Researcher: The target is the tr-type G domain of translation initiation factor IF-2 from Pelagibacter ubique: NRPPIVTVMGHVDHGKTSVLDVLRSANVVSGEFGGITQHIGAYQIQHESNKLTFIDTPGHAAFTEMRARGSKLTDVVVLVVAADDGVKPQTIESIKHAKAANVPIVVAINKCDLPEADPQKIKNQLLEYELIAEDLSGDTLMVEISAKNKKNLDKLVESIVLQAEILD

The starting nanobody, numbered sequentially along its chain, is: EVQLVESGGGLVQPGRSLTLSCAASGFDVSDYIMGWYRQAPGKQRELVAAILGSVTQYADSVKGRFTISRDNAKNSIYLQMNSLRPEDTALYYCARLRGRLTDGGEEVWGQGTQVTVSS

Structure prediction before any mutation:
Amino acid sequence: NRPPIVTVMGHVDHGKTSVLDVLRSANVVSGEFGGITQHIGAYQIQHESNKLTFIDTPGHAAFTEMRARGSKLTDVVVLVVAADDGVKPQTIESIKHAKAANVPIVVAINKCDLPEADPQKIKNQLLEYELIAEDLSGDTLMVEISAKNKKNLDKLVESIVLQAEILD
Amino acid sequence: EVQLVESGGGLVQPGRSLTLSCAASGFDVSDYIMGWYRQAPGKQRELVAAILGSVTQYADSVKGRFTISRDNAKNSIYLQMNSLRPEDTALYYCARLRGRLTDGGEEVWGQGTQVTVSS
Repeated sequence: NRPPIVTVMGHVDHGKTSVLDVLRSANVVSGEFGGITQHIGAYQIQHESNKLTFIDTPGHAAFTEMRARGSKLTDVVVLVVAADDGVKPQTIESIKHAKAANVPIVVAINKCDLPEADPQKIKNQLLEYELIAEDLSGDTLMVEISAKNKKNLDKLVESIVLQAEILD
Repeated sequence: EVQLVESGGGLVQPGRSLTLSCAASGFDVSDYIMGWYRQAPGKQRELVAAILGSVTQYADSVKGRFTISRDNAKNSIYLQMNSLRPEDTALYYCARLRGRLTDGGEEVWGQGTQVTVSS
């Protein structure tokens, strides 16, 4: 039995790496887990009594490697969407990958610190892809964050844990 | 000793409300995933609602009618059940879930409190 394994996906420049870096720097557990495979590394963070394992490789590549090996190792996909930019081609590709692998998605609506950020627009755009926010009476957890300002990262971790451990 | 004690169940008429309480001892409810489950006769136990930190989630069948909450000072969680229907009749359990975290402790269940919704 192991901590949930999380893959972070999304469009270029929406902040995938920034989210990973901030979570790593703020919550790193001493004693990093070894690689998921010999070519995919991982690290663990701890939030209160909950541990998560993040794949240390961009999520698209991790899904490709997992398919090549015939195993499903990701428990939750974190889909990063920038609140000032919206749903883009790699966002759509990421949704397709997660759905094809039957992996639940938690949405991180990033860059909510920017004046042009419009998180409600993002939630509305994601309806087309059947990702319906809880406050729109859906079952997809969506968290408004700022990786730059380190805002709501605890809520993001809590959402990931809840999705991975309780929700189908 | 780690313990969960449910209370507040009973017989109620359809359309009415009921509040379930779960008092925890031996651990802090704020540190764990806490949930309410229910089991109707002849059916499998199903998740009703779960809470971790500020995040909550509900089964589709109760969304909009039930609310899970936590009071850290009383080390308790609650389930507010509004607009009750006969199909909500079940034994309701409070649970601390183990998840896949080795440091999170063992799964703990209460004894259950019966809710019966009938005319």

Modeller: All structures and binding changes here are computed predictions, not measurements.

Researcher: Does L52H with Q57Y impair binding to the target?

Modeller: No, predicted binding is left intact. In the binder's CDR2, His52 keeps leucine's contacts with target Glu158 and Val161 and adds a hydrogen bond to Asn50. Tyr57 still meets target Leu167 but loses glutamine's bond to the Asp139 backbone. Gains and losses may cancel, and the starting nanobody remains the working design.

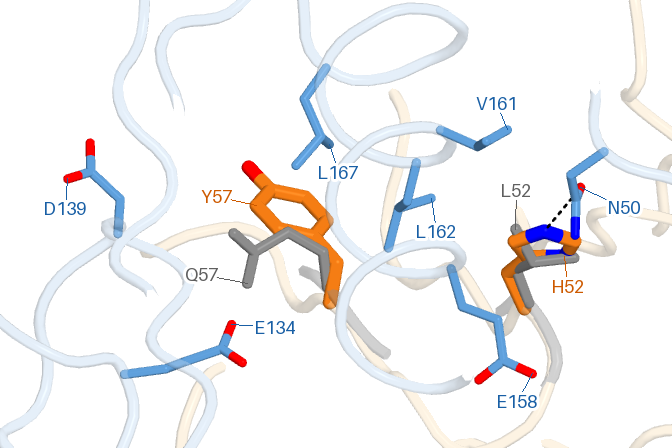
L52H and Q57Y near target Asn50, Asp139, Glu158 and Leu167, with old side chains gray, new ones orange and target residues blue. Throughout, dashed lines are the polar contacts of just the one model drawn; the description keeps to bonds found in a majority of the models.

Researcher: Will D31Y, Y32T and A50Y let the binder engage more strongly?

Modeller: No, less strongly, by prediction. In CDR1, Asp31 originally makes a backbone hydrogen bond with target Ser49, which Tyr32 grazes. CDR2's Ala50 just reaches target Leu162 and Ile166. The new pose is too uncertain to explain the decline.

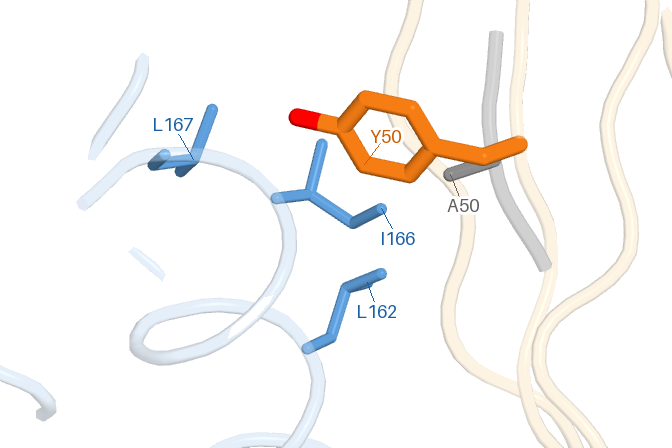
A50Y beside target Leu162, Ile166 and Leu167.

Researcher: Is binding lost with D31R, V55Y and R100D?

Modeller: Yes, modelled binding declines. CDR2's Val55 normally nestles against a target helix, and CDR3's Arg100 forms salt bridges with target Asp75 and Glu165. Aspartate could repel those acids, but no reliable pose confirms it.

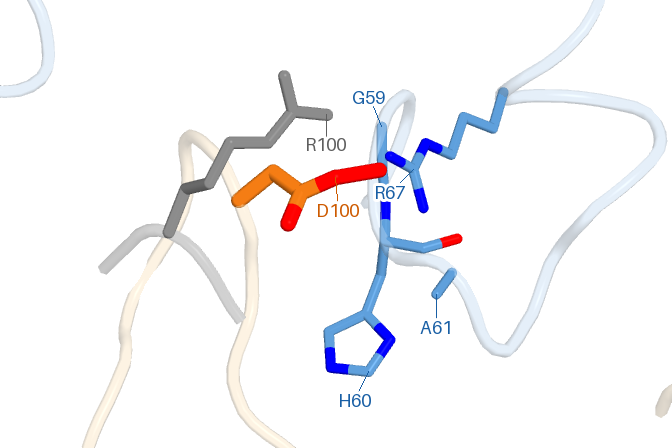
R100D, with the old binder overlaid on the new pose, near target His60 and Arg67.

Researcher: I only have budget for improvements. Does A50L with R100H and L101W qualify?

Modeller: It doesn't; predicted binding is flat. This design gives up Arg100's salt bridges and replaces Leu101, which rests on target Pro3, Asn50 and Lys51. The new residues cannot be placed reliably, so what compensates is unclear.

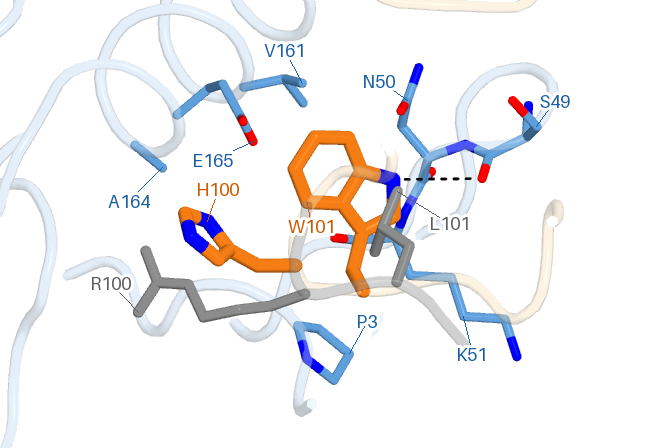
L101W and R100H near target Pro3, Asn50, Lys51 and Glu165.

Researcher: Were the binder to carry A50W, G53K and Y58H, how would it fare?

Modeller: It is predicted to fare worse than the working design. The original CDR2 residues only brush the target: Ala50 at Leu162 and Ile166, Gly53 at Glu158, and Tyr58 at Glu134. Tryptophan may be too bulky, though the new geometry is unresolved.

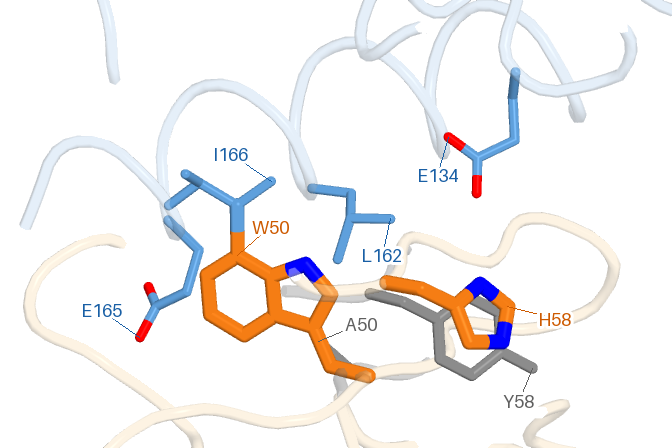
A50W and Y58H near target Glu134, Leu162 and Ile166.

Researcher: Tell me what D31Y, V55M and Q57W do to affinity.

Modeller: They lower predicted affinity. Binder Val55 fits among target Leu141, Lys155, Glu158, Ser159 and Leu162, while Gln57 bonds to the target backbone. Larger side chains might disturb both, but the model settles on no clear arrangement.

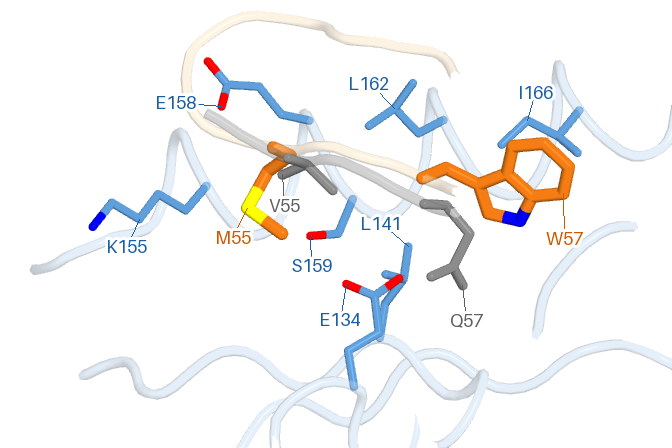
V55M and Q57W near target Leu141, Glu158 and Leu162.

Researcher: Do Q57Y, R100Q and G104N impair binding?

Modeller: Yes, computed binding is impaired. Neutral glutamine cannot reproduce binder Arg100's salt bridges, and Gly104 in CDR3 has no lasting contact to lose. Without a dependable pose, the lost charge is only a possible cause.

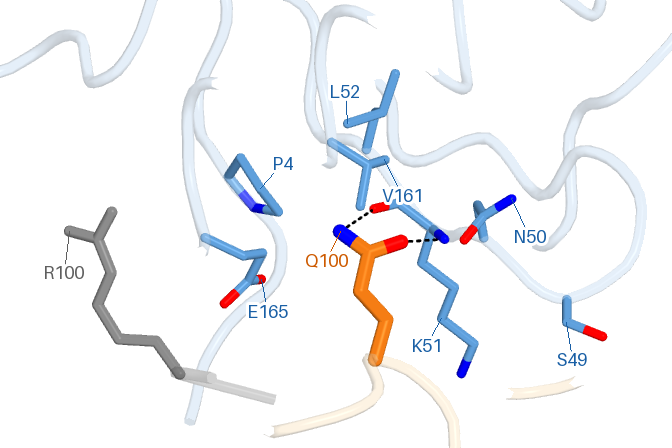
R100Q, with the old binder overlaid on the new pose, near target Asn50 and Glu165.

Researcher: Will D31Y and R100Q make the binder hold more strongly?

Modeller: No, a weaker hold is expected. Removing binder Asp31 should ease repulsion from target Glu48, but losing Arg100's charge pairing may outweigh that. The new contacts are uncertain.

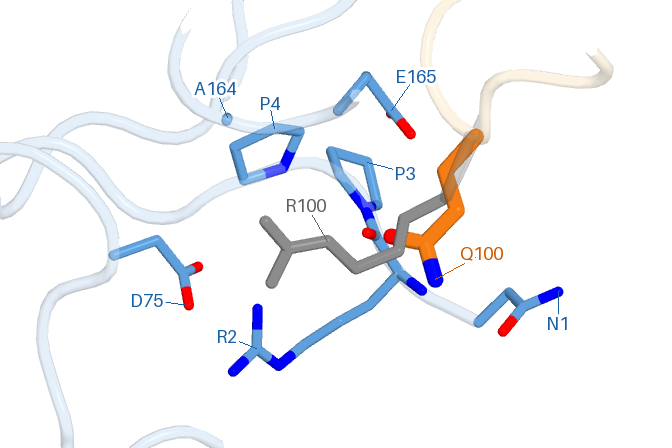
R100Q near target Arg2, Asp75 and Glu165.

Researcher: Is binding lost with R98N and R100I?

Modeller: Yes, it declines in the prediction. Binder Arg98 has no steady target partner, so suspicion falls on isoleucine, which cannot pair with acids as Arg100 does. No trustworthy pose separates the substitutions.

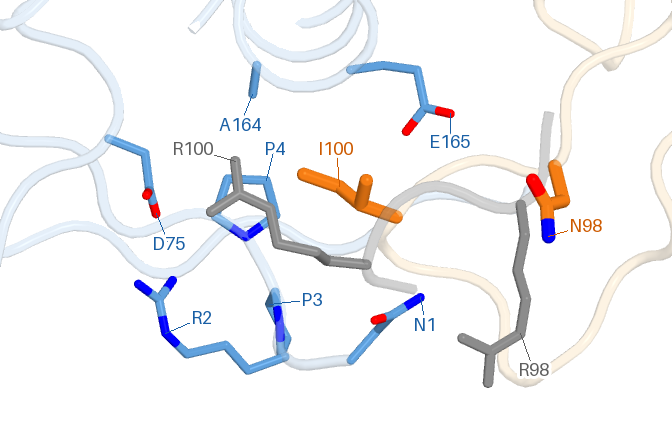
R100I and R98N near target Pro4, Asp75 and Glu165.

Researcher: Does V55N with L101E qualify as an improvement?

Modeller: It doesn't; predicted binding goes down. Binder Val55 and Leu101 both supply nonpolar packing, and polar replacements are generally costlier to bury. That remains an inference, since their placement is unclear.

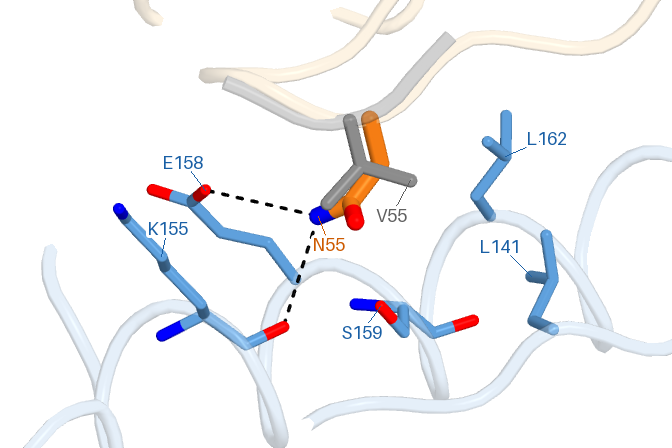
V55N among target Leu141, Lys155, Glu158 and Leu162.

Researcher: How would the binder fare with G53K and R100W?

Modeller: Likely on par, the model says, so the working design is still the starting sequence. Lysine adds charge where Gly53 skims target Glu158, and tryptophan's broad ring might offset Arg100's lost salt bridges. The pose is too doubtful to tell.

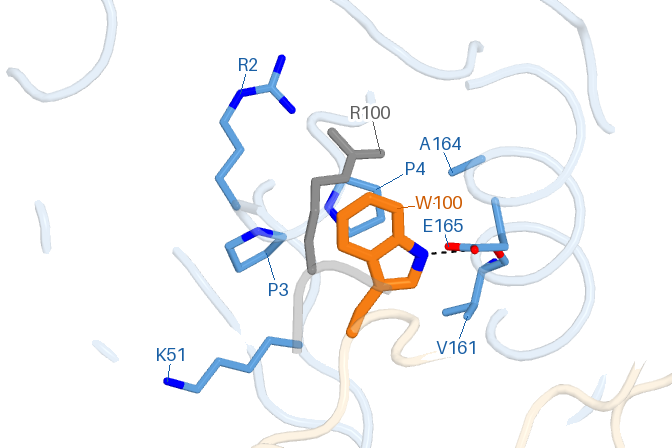
R100W, with the old binder overlaid on the new pose, near target Pro3, Pro4 and Glu165.

Researcher: Tell me what G99T and L101R do to affinity.

Modeller: They raise predicted affinity, and both enter the working design. In CDR3, Arg101 trades leucine's packing against target Pro3 and Lys51 for contact with Ser49 and a hydrogen bond to Asn50. A long hydrogen-bond donor plausibly suits this polar patch. Thr99, like glycine, only grazes target Glu165, though its contribution cannot be excluded.

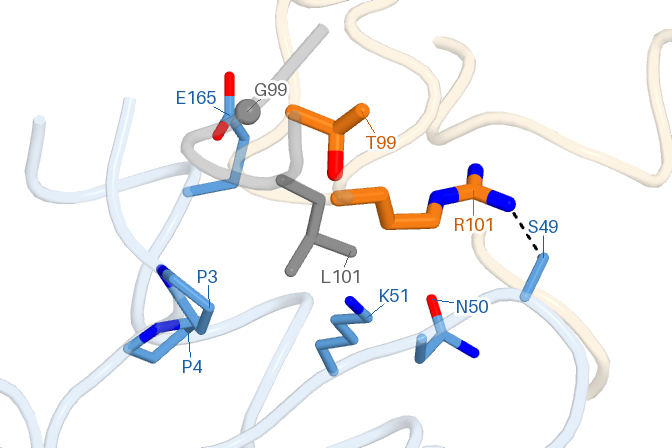
L101R and G99T near target Ser49, Asn50 and Glu165.

Researcher: Do A50Y and V55A impair binding?

Modeller: Yes, modelled binding suffers, so neither is kept. Tyr50 gains packing against target Leu162 and Ile166, but Ala55 loses valine's contacts with target Leu141, Lys155 and Leu162. Binder Lys63 also loses its bond to the target Gly138 backbone. The added ring apparently cannot repay those losses.

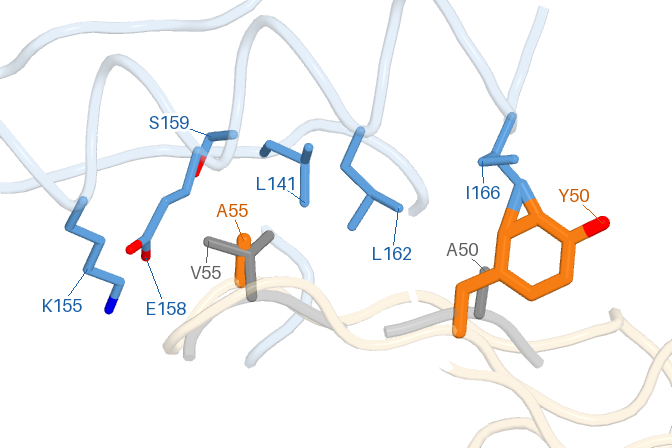
V55A and A50Y near target Leu141, Lys155, Leu162 and Ile166.

Researcher: Will Q57Y, R98K and T102R let the binder engage more strongly?

Modeller: Yes, slightly, by prediction, and all three join the working design. Tyr57 exchanges glutamine's contacts with target Asp139 and Ile166 for packing against Leu167. Binder positions 98 and 102 hardly meet the target before or after, so the contacts leave this small gain unexplained.

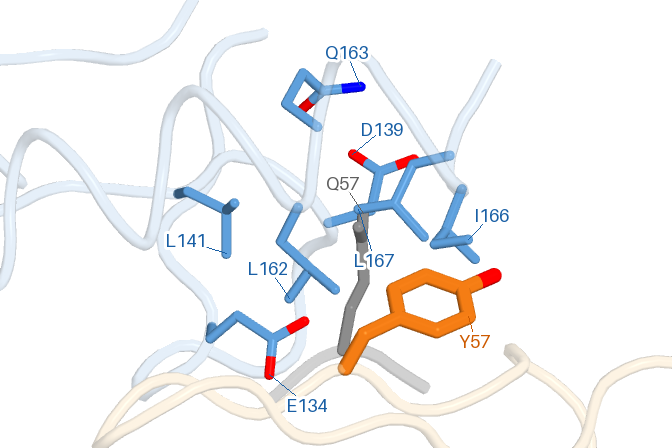
Q57Y near target Asp139, Ile166 and Leu167.

Researcher: Is binding lost with Y57R and R102E?

Modeller: No, it is predicted to be preserved. Arg57 retains contact with target Leu167, adding a salt bridge to Glu134 and a bond to the Asp139 backbone. Glu102 pairs with target Lys51. Exposed charge pairs may barely repay the cost of shedding water. The working design stands.

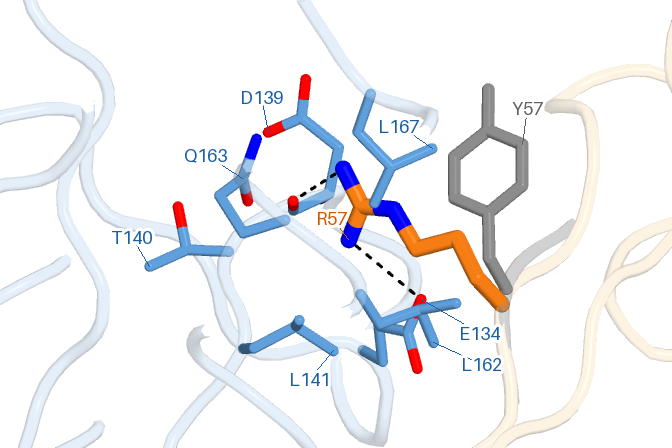
Y57R near target Glu134, Asp139 and Leu167.

Researcher: Does a design with V55E, T56M and Y57D earn a place in my budget?

Modeller: It doesn't; computed binding falls sharply. Binder Val55 sits against target Glu158 and Tyr57 against Leu167, while Thr56 skims Glu134 and Leu141. New acids probably clash with this partly acidic, partly oily surface, although no convincing pose emerges.

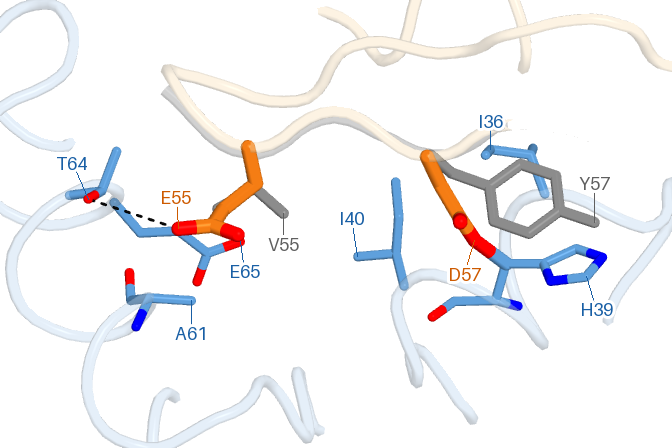
V55E and Y57D, with the old binder overlaid on the new pose, near target His39, Ile40 and Glu65.

Researcher: Were the binder to carry T99R and G104N, how would it compare?

Modeller: It is expected to match the working design, which stays unchanged. Arg99 keeps threonine's packing against target Glu165, forms a salt bridge with it and bonds to Asn50. However, binder Arg100 loses its own bridge to Glu165, suggesting a handover with little net gain. Asn104 finds no stable partner.

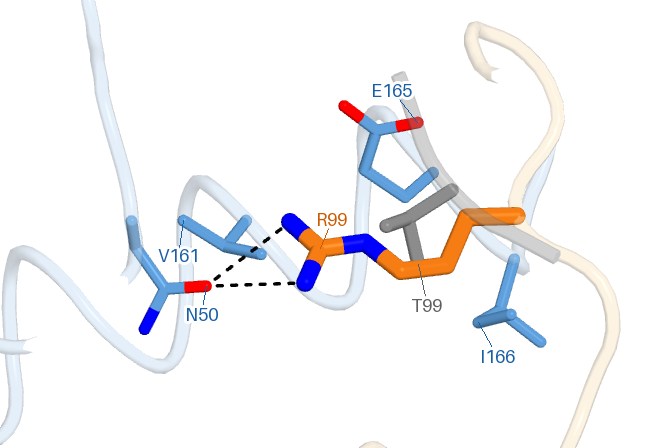
T99R near target Asn50 and Glu165.

Researcher: Tell me what D31G, Y57Q and T99R do to affinity.

Modeller: They raise it in the model, and all carry forward. Gln57 recovers its bond to the target Asp139 backbone and touches Leu141 and Leu162 as well as Leu167. Arg99 bonds to target Asn50, while Arg100 again loses its bridge to Glu165. Gly31 removes a negative charge and still only brushes target Ser49. Binder Arg101 also gains a backbone bond with target Arg2, despite their like charges. No single substitution can take the credit.

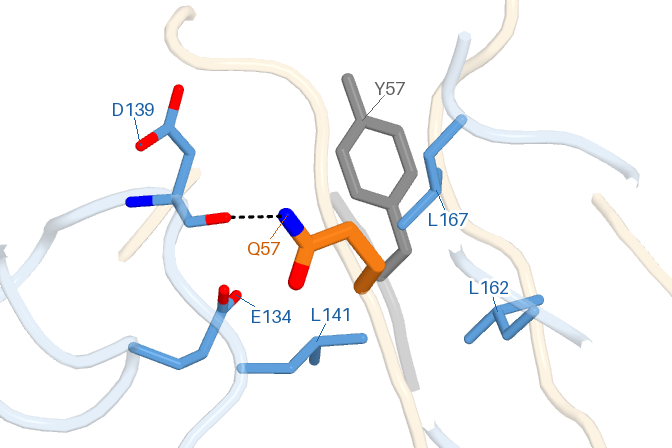
Y57Q near target Asp139, Leu141, Leu162 and Leu167.

Researcher: Do Q57I and R100Y impair binding?

Modeller: No, they improve predicted binding, and both are kept. Ile57 gives up the bond to target Asp139 but adds Ile166 to its contacts with Leu141, Leu162 and Leu167, a nonpolar cluster that should suit it. Tyr100 keeps packing and backbone hydrogen bonding with target Glu165, though the bond between their two backbones goes. Binder Leu52 now also reaches target Leu162.

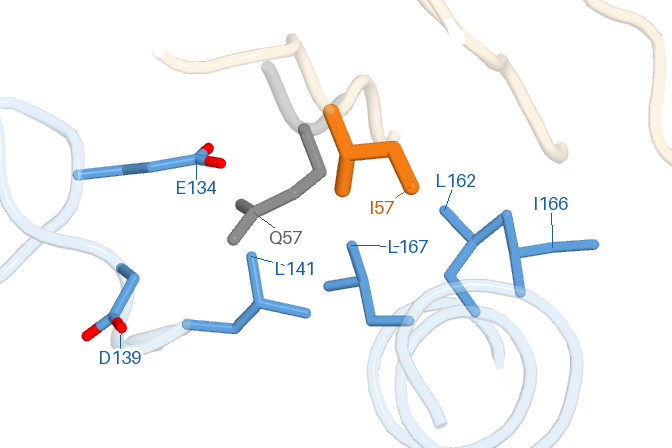
Q57I among target Leu141, Leu162, Ile166 and Leu167.

Researcher: Which design is best overall?

Modeller: This last one, carrying D31G, Q57I, R98K, G99R, R100Y, L101R and T102R. Its predicted binding is far better than the starting nanobody's, with moderate confidence in the interface. Its sequence is: EVQLVESGGGLVQPGRSLTLSCAASGFDVSGYIMGWYRQAPGKQRELVAAILGSVTIYADSVKGRFTISRDNAKNSIYLQMNSLRPEDTALYYCARLKRYRRDGGEEVWGQGTQVTVSS

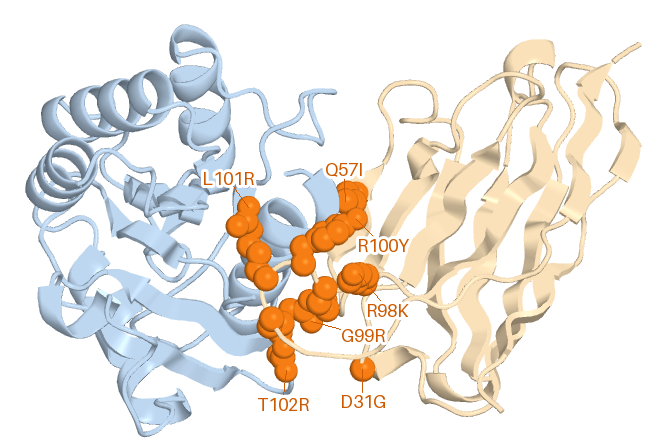
The final complex, with the target pale blue, the binder pale orange and side chains that differ from the start as orange spheres.

Researcher: What does this target want from a binder?

Modeller: The predictions favor nonpolar cover for the target helix around Leu162, Ile166 and Leu167, supplied by binder Ile33, Leu47, Leu52, Val55, Ile57 and Leu97. Polar contacts complete the interface: binder Gly31, Ser54 and Lys63 bond with target Ser49, Glu158 and Gly138, respectively. In CDR3, the favored arrangement has Arg99 reaching target Asn50 and Glu165, Arg101 pairing with target Asp75, and tyrosine between them.

Substitutions come in groups here, so the cautions are inferences. Every design replacing Val55 has weaker predicted binding, as does every one with a large aromatic at binder position 50, or tyrosine or arginine at 31. At 100, aromatic replacements appear in level or improved designs, while aspartate, glutamine and isoleucine appear only in poorer ones. The predictions most strongly disfavor the design with acids at both 55 and 57, and favor branched nonpolar side chains there.